A flat hydrophobic patch bordered by carboxylates poses an awkward chemical problem: a binder must cover the greasy rings without stranding a charge out of water. The site on the transcriptional regulator WhiB from Actinopolyspora mortivallis was of this kind, with aromatic and acidic side chains spread over helices and loops. The starting design, a 77-residue minibinder, met it mainly with its third helix.

Target sequence, possibly one domain of the protein: MDTMSTDWQHRASCRDQDPELFFPVSEVGPGAQQVQRAKAVCASCPVRSECLAYAQSHGLDFGIFGGMTPDERRKSARRARRSTASNGAQSSTARQ

Starting design: PAELERRRRAVLERFERLTGSPRVRANLRRLARRSGESVEAAERRLRKEALDRAAHALHAGRPDPMRGLEAYLHAPQ

Modelled complex:
Amino acid sequence: MDTMSTDWQHRASCRDQDPELFFPVSEVGPGAQQVQRAKAVCASCPVRSECLAYAQSHGLDFGIFGGMTPDERRKSARRARRSTASNGAQSSTARQ
Amino acid sequence: PAELERRRRAVLERFERLTGSPRVRANLRRLARRSGESVEAAERRLRKEALDRAAHALHAGRPDPMRGLEAYLHAPQ
Repeated sequence: MDTMSTDWQHRASCRDQDPELFFPVSEVGPGAQQVQRAKAVCASCPVRSECLAYAQSHGLDFGIFGGMTPDERRKSARRARRSTASNGAQSSTARQ
Repeated sequence: PAELERRRRAVLERFERLTGSPRVRANLRRLARRSGESVEAAERRLRKEALDRAAHALHAGRPDPMRGLEAYLHAPQ
């Protein structure tokens, strides 16, 4: 799985979908259903892991890539950085 | 990488045209008030979304990456 290659992109399941599906206005309330529909498309996608790697390597803050919401991707990226630099899990962070 | 840069530049130009409109500016103020952000922070947030839409459009092919965002900004808030 080479993230520098773009051949994975033509195999992505999202190419058959309205791209607006992957950019919900809200992830809560009415938007939660849209998020679940986008995740279902990504769950069946043969290049889901490549799509996620693309989003993280380009620092994408919006949109659903690889079946992950932006918040999920941020949490995953923080965890990965901690694993390579320090093997410590931290629970206390920001207030409110 | 040169293609992503070109797409991002085009999206930014369109975003700047949209947010220069008095109607869209009024909607940005309403959005900012609703979310508890400054207008500048709301604009910065939506600008980043436009850039990320360009990145998605690169592998999704042809659909206009700004269509839904433009409709959202023009809709009454």

All structures and outcomes here were computed from a model of the interface, and none was measured. Each variant was built on the best design so far, called the template, and compared with it.

## Variant 1: p.Asp64Glu

The binder's Asp64 lay in a loop and had no persistent contact with the target. Lengthening it to glutamate left the ranking essentially unchanged. Glu64 found no partner either, so the template was kept.

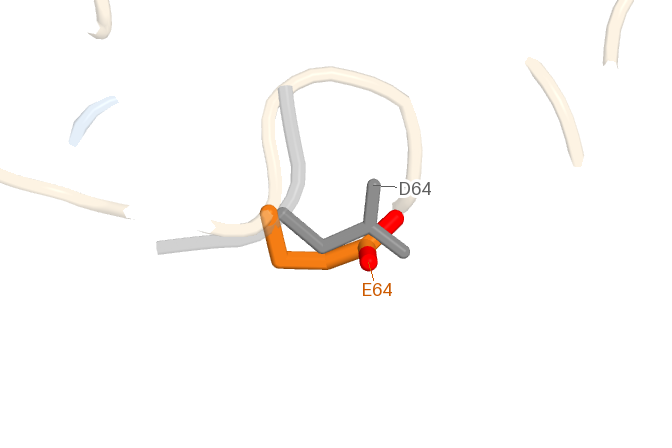
The p.Asp64Glu site, with no target residue near enough to draw; close-ups show old side chains in gray, new ones in orange and target residues in blue. Each close-up shows one of several predicted models, with close polar atoms joined by dashes; the discussion ignores those that don't recur across predictions.

## Variant 2: p.Arg45Ile/p.Arg53Phe

On helix 3, Arg45 rested against the target's Phe62, while Arg53 formed a salt bridge with its Glu20 and lay on its Phe23. The variant ranked far worse and could not be placed reliably on the target. Losing the salt bridge was a plausible cause, but the two substitutions could not be separated.

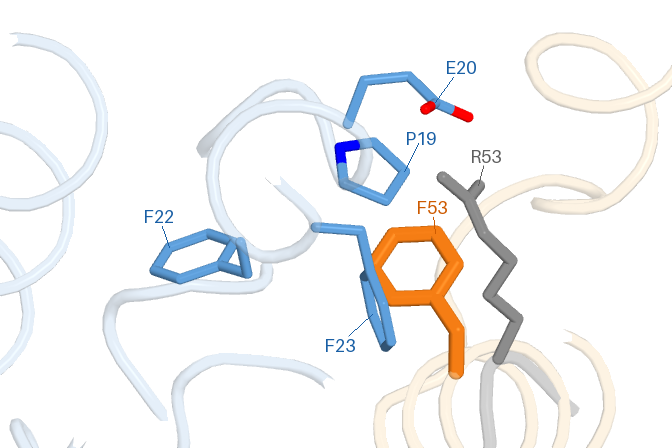
The p.Arg53Phe substitution overlaid on the template's pose, with target Pro19, Glu20, Phe22 and Phe23.

## Variant 3: p.Lys48Glu

The binder's Lys48 paired with target Asp61, hydrogen-bonded to the Gly59 backbone and leaned on Phe62. With its charge reversed, the modelled interaction became much weaker, and no dependable pose emerged. Glutamate would probably repel Asp61, and it could not donate the hydrogen bond.

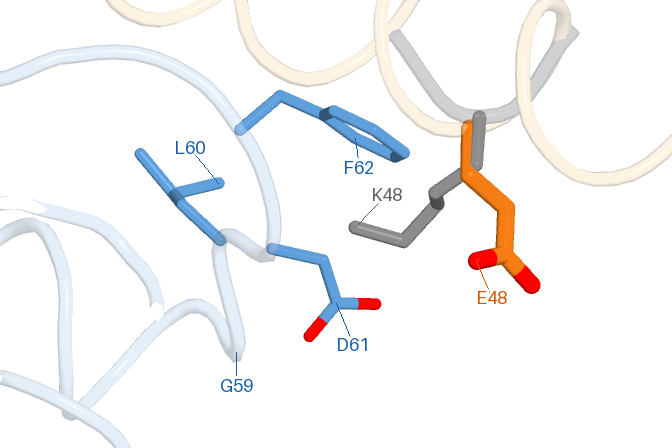
The p.Lys48Glu substitution overlaid on the template's pose, with target Gly59, Leu60, Asp61 and Phe62.

## Variant 4: p.His56Trp/p.Pro65Thr

His56, on helix 3, touched the target's Pro19, Phe23 and Phe65; the binder's loop residue Pro65 had no regular partner. This variant ranked level with the template and was not retained. Trp56 additionally reached target Cys14 and Phe22, and Thr65 met Pro19. The binder's Arg62 gained a hydrogen bond to the target's Arg15 backbone, while its Arg67 lost a salt bridge to Asp18. Gains and losses may have cancelled.

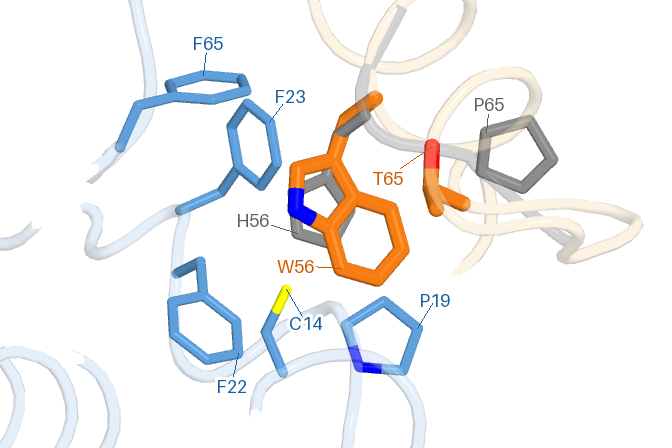
The p.His56Trp/p.Pro65Thr substitutions, with target Cys14, Pro19, Phe22, Phe23 and Phe65.

## Variant 5: p.Arg62Trp

In the template, the binder's loop residue Arg62 made no lasting contact. Tryptophan made little difference to predicted binding, and the template stayed. The indole settled on target Pro19, a favorable kind of pairing, but apparently too little on its own.

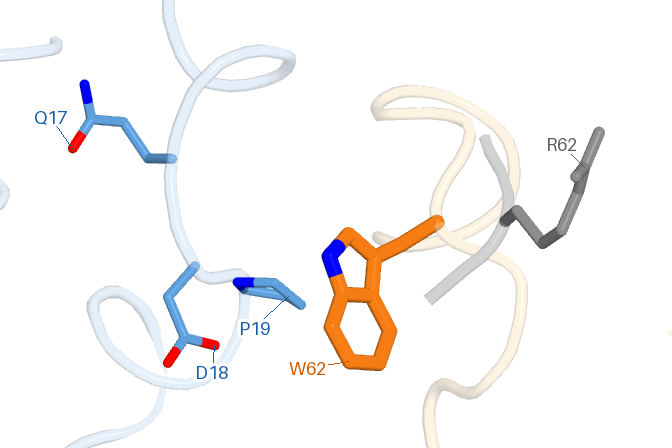
The p.Arg62Trp substitution, with target Gln17, Asp18 and Pro19.

## Variant 6: p.Arg67Lys

Arg67, on helix 4, supplied the salt bridge to target Asp18. The lysine variant ranked about the same and was set aside. Lys67 gave up the bridge and only grazed target Glu20, suggesting that this ion pair contributed little.

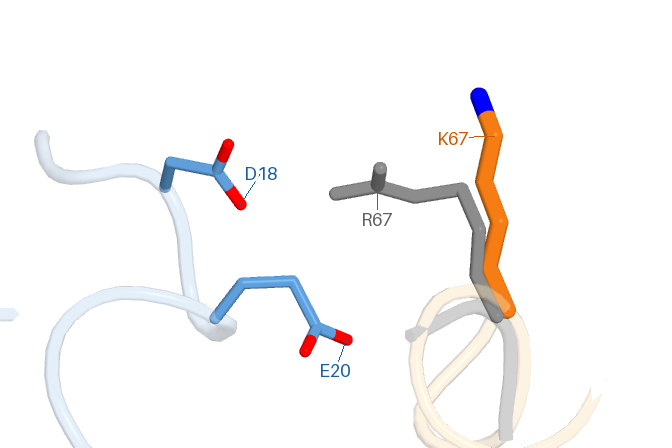
The p.Arg67Lys substitution, with target Asp18 and Glu20.

## Variant 7: p.Arg53Met

This time the binder's Arg53, the partner of target Glu20 and Phe23, was changed alone. The variant was expected to be a much weaker binder, and its position on the target was uncertain. Methionine preserves a long, flexible chain, so the missing guanidinium and its salt bridge were the likely explanation.

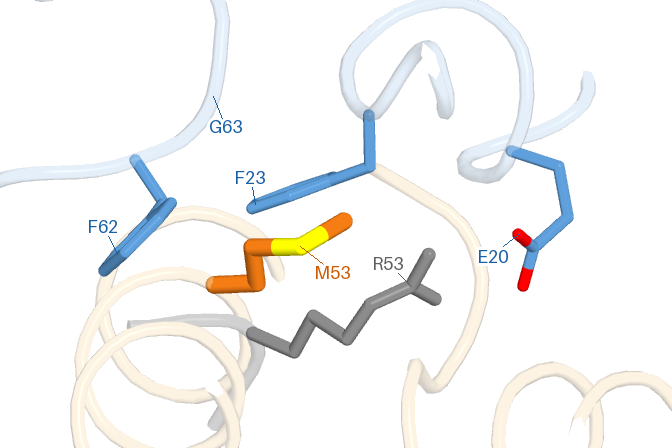
The p.Arg53Met substitution overlaid on the template's pose, with target Glu20, Phe23, Phe62 and Gly63.

## Variant 8: p.Leu58His/p.His59Ile/p.Arg62Trp

Near the end of helix 3, Leu58 just brushed target Tyr54. The binder's His59 lay against target Trp8, Gln9 and Phe65, its backbone bonded to Arg15, and the binder's Arg62 was unengaged. The modelled interaction grew stronger, and all three substitutions entered the template.

The binder's new His58 both touched and hydrogen-bonded to Tyr54. Ile59 kept the backbone bond and sat among Trp8, Tyr54 and Phe65, an aromatic pocket suited to a nonpolar side chain. Trp62 covered target Gln17 and Pro19. Elsewhere, the binder's Leu4 met the target's own His58 and its Ala60 met Arg15, while its Ala55 lost a backbone bond to Tyr54. Since Trp62 alone had been neutral, the gain probably needed one or both of the other substitutions.

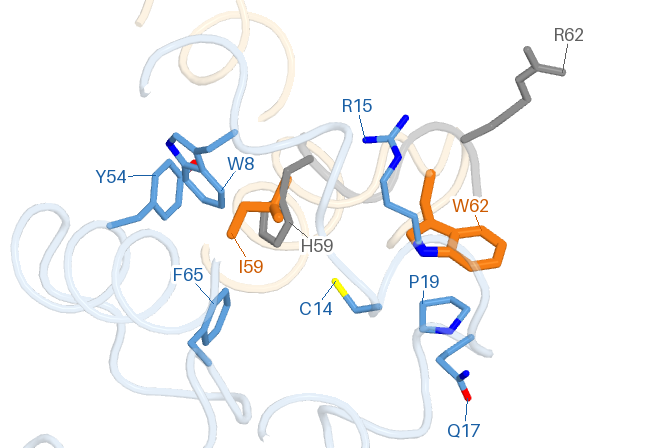
The p.His59Ile/p.Arg62Trp substitutions, with target Trp8, Arg15, Gln17, Pro19, Tyr54 and Phe65.

## Variant 9: p.Lys48Ile/p.Asp52Trp

The binder's Lys48 and Asp52 gripped the same target loop. Lys48 bridged to Asp61, while Asp52 lay on Leu60 and Phe62 and hydrogen-bonded to the Asp61 and Phe62 backbone, despite the like charge nearby. The double substitution ranked far worse, with no trustworthy pose. It relieved that repulsion but removed both polar anchors, and the indole may also have been too bulky.

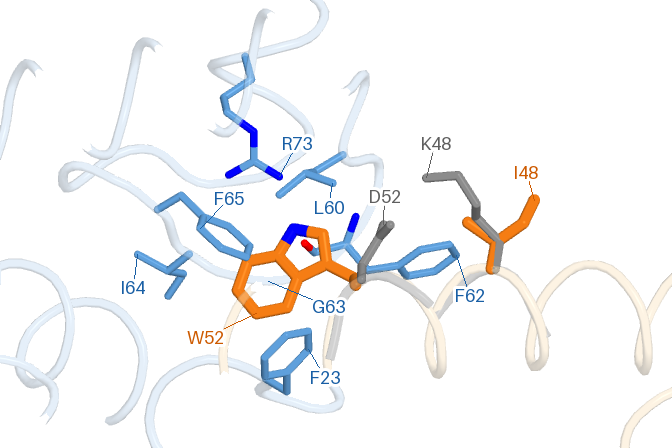
The p.Lys48Ile/p.Asp52Trp substitutions overlaid on the template's pose, with target residues including Phe23, Leu60, Phe62 and Phe65.

## Variant 10: p.Leu4Phe

Leu4, on helix 1, now rested on the target's His58. Phenylalanine made the modelled interaction weaker. The ring lost that contact and only skimmed target Tyr54, so leucine's shape seemed to matter more than added hydrophobic surface.

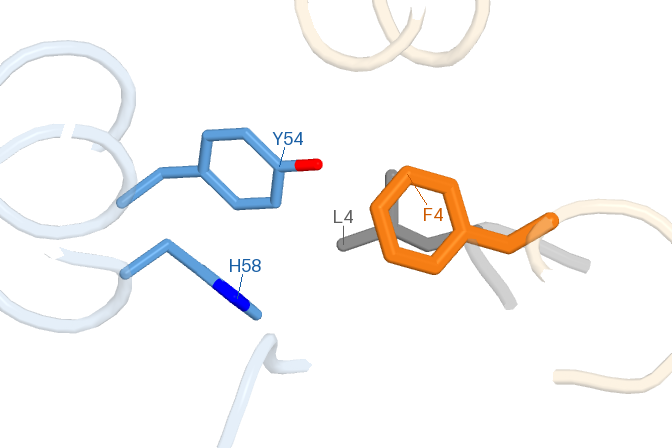
The p.Leu4Phe substitution, with target Tyr54 and His58.

## Variant 11: p.Glu49Trp/p.Arg53Trp/p.His58Leu

In the binder, Glu49 lay against target Phe62, Arg53 held Glu20 and Phe23, and His58 bonded to Tyr54. The resulting design ranked far below the template, and its docking was unreliable. Removing Arg53 could have sufficed, as in variant 7, so little could be concluded about the other two substitutions.

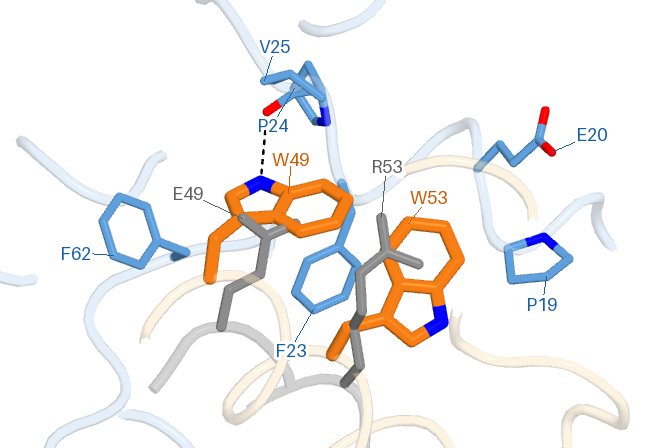
The p.Glu49Trp/p.Arg53Trp substitutions, with target Pro19, Glu20, Phe23, Pro24, Val25 and Phe62.

## Variant 12: p.Ala2Arg/p.Ala26Arg

Neither Ala2 on helix 1 nor Ala26 on helix 2 engaged the target. With both arginines, the design was expected to be a stronger binder, and it became the template. Neither new side chain made a stable contact, so the interface did not explain the gain; long-range attraction to the acidic site was only a possibility.

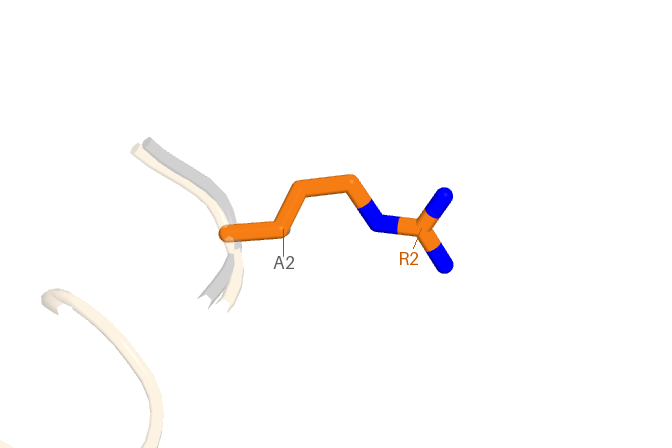
The p.Ala2Arg site, with no target residue near enough to draw.

## Variant 13: p.His56Gly

In this template, the binder's His56 sat against target Phe22, Phe23 and Phe65. Removing its side chain made the modelled interaction much stronger, and the substitution was carried forward. Gly56 itself scarcely reached Phe65, but the binder's Trp62 gained contact with Phe23 and a hydrogen bond to the target's Cys14 backbone.

The histidine had probably been in the indole's way. Bulk at position 56 had been tolerated in variant 4, when residue 62 was still arginine, so the benefit of glycine likely depended on Trp62.

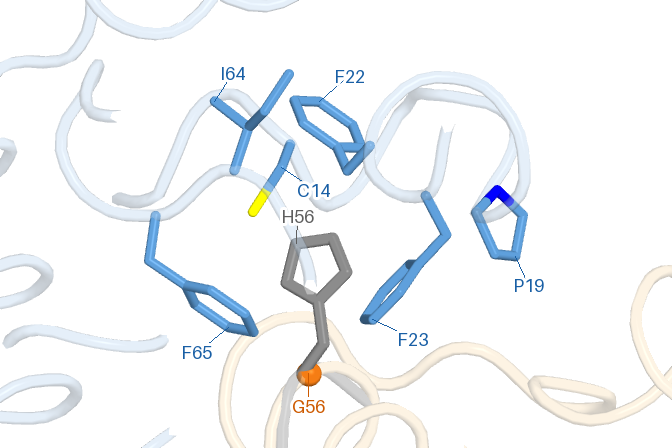
The p.His56Gly substitution, with target Cys14, Pro19, Phe22, Phe23, Ile64 and Phe65.

## Variant 14: p.Leu4Ile/p.Glu49Asp

The binder's Leu4 touched target His58, and its Glu49 touched Phe62. This conservative pair ranked worse. Asp49 still reached Phe62, whereas Ile4 lost His58 and merely grazed Tyr54. The resemblance to variant 10 pointed toward position 4, although the shorter acid could have contributed.

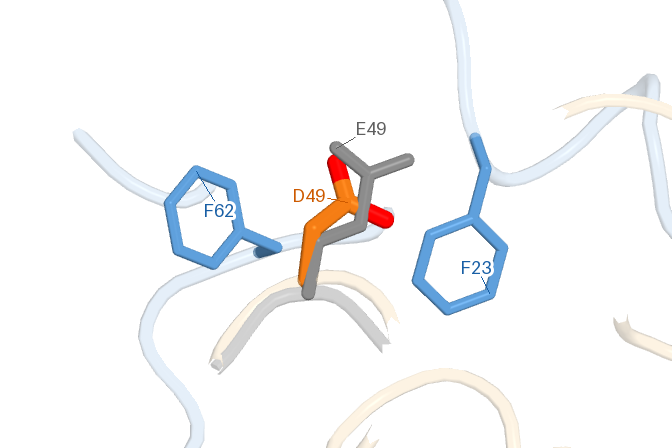
The p.Glu49Asp substitution, with target Phe23 and Phe62.

## Variant 15: p.Arg8Pro

Arg8, on helix 1, made only glancing contact with target His58 and Leu60. With proline there, the design was expected to be a far weaker binder. Pro8 had no consistent partner, Leu4 came away from the target's His58, and the binder's His58 switched its hydrogen bond from Tyr54 to Gln9. Proline lacks the amide hydrogen that a helix needs, and probably distorted this one.

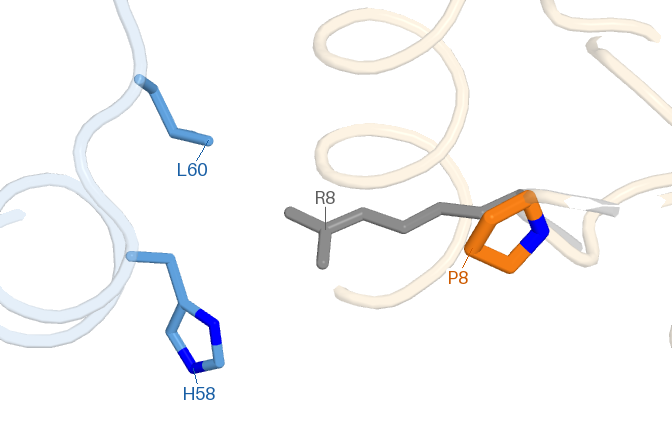
The p.Arg8Pro substitution, with target His58 and Leu60.

## Variant 16: p.Leu4Thr/p.Glu49Asp/p.Arg67Glu

The binder's Leu4, Glu49 and Arg67 contacted target His58, Phe62 and Asp18, respectively. Changing all three weakened the modelled interaction sharply. Asp49 stayed on Phe62, but Thr4 and Glu67 were disengaged, and the binder's His58 lost its bond to Tyr54. The Asp18 bridge had appeared dispensable, yet an acid near Asp18 and Glu20 might be actively repelled. No single substitution could be blamed.

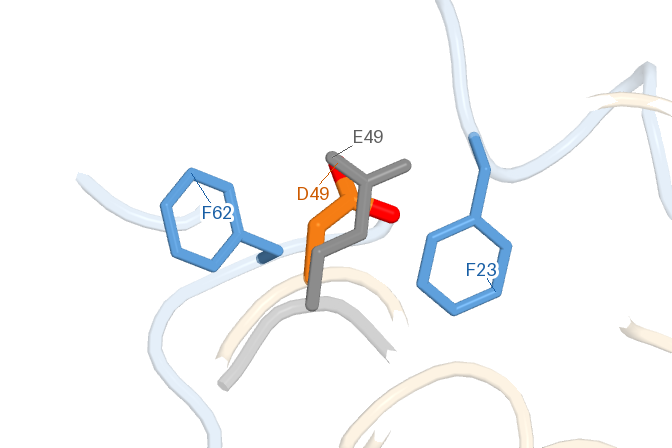
The p.Glu49Asp substitution in this variant, with target Phe23 and Phe62.

## Variant 17: p.Lys48Arg/p.Ala60Asp

The binder's Lys48 held target Asp61 and the Gly59 backbone, while its Ala60 fitted against Cys14 and Arg15. The variant ranked far worse, and no convincing pose was found. Arginine kept the charge but may not have matched lysine's geometry, or aspartate may have been too large and polar for alanine's place.

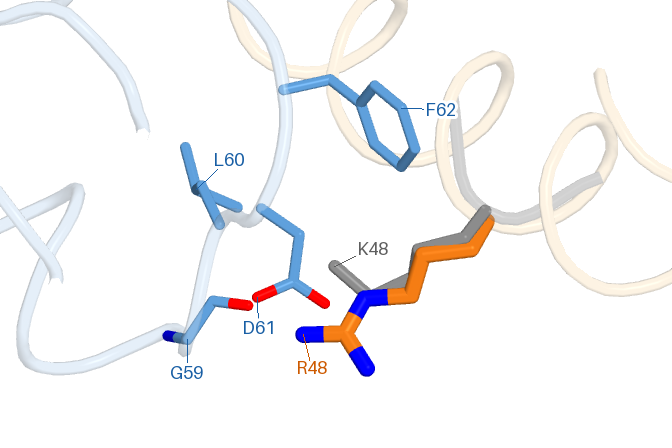
The p.Lys48Arg substitution overlaid on the template's pose, with target Gly59, Leu60, Asp61 and Phe62.

## The design and the site

The best design was variant 13, carrying p.Ala2Arg/p.Ala26Arg/p.His56Gly/p.Leu58His/p.His59Ile/p.Arg62Trp. It ranked far better than the start, with a confidently predicted interface.

Final design: PRELERRRRAVLERFERLTGSPRVRRNLRRLARRSGESVEAAERRLRKEALDRAAGAHIAGWPDPMRGLEAYLHAPQ

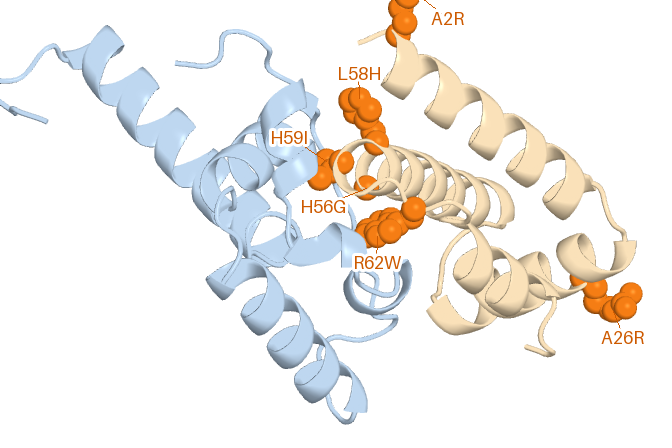
The final complex, with the target in pale blue, the binder in pale orange and side chains differing from the start as orange spheres.

The predictions favored two charged anchors on helix 3: Lys48 for target Asp61 and the Gly59 backbone, and Arg53 for Glu20 and Phe23. Between them, the binder's Asp52 bonded to the target backbone and, with Arg45 and Glu49, surrounded Phe62, though none of these three was tested alone.

On the aromatic surface, they favored a combination of binder residues: His58 bonding to Tyr54, nonpolar Ile59 among Trp8, Tyr54 and Phe65, and Trp62 across Pro19, Phe22 and Phe23, with Gly56 apparently making room. Leucine best suited binder position 4, against target His58, and small Ala60 fitted beside Cys14 and Arg15. Arginines at binder positions 2 and 26 helped as a pair, for unclear reasons.

The predictions argued against removing the positive charge at binder position 48 or 53, putting proline within helix 1, or crowding Trp62. Less certainly, they disfavored new acids at binder positions 60 and 67.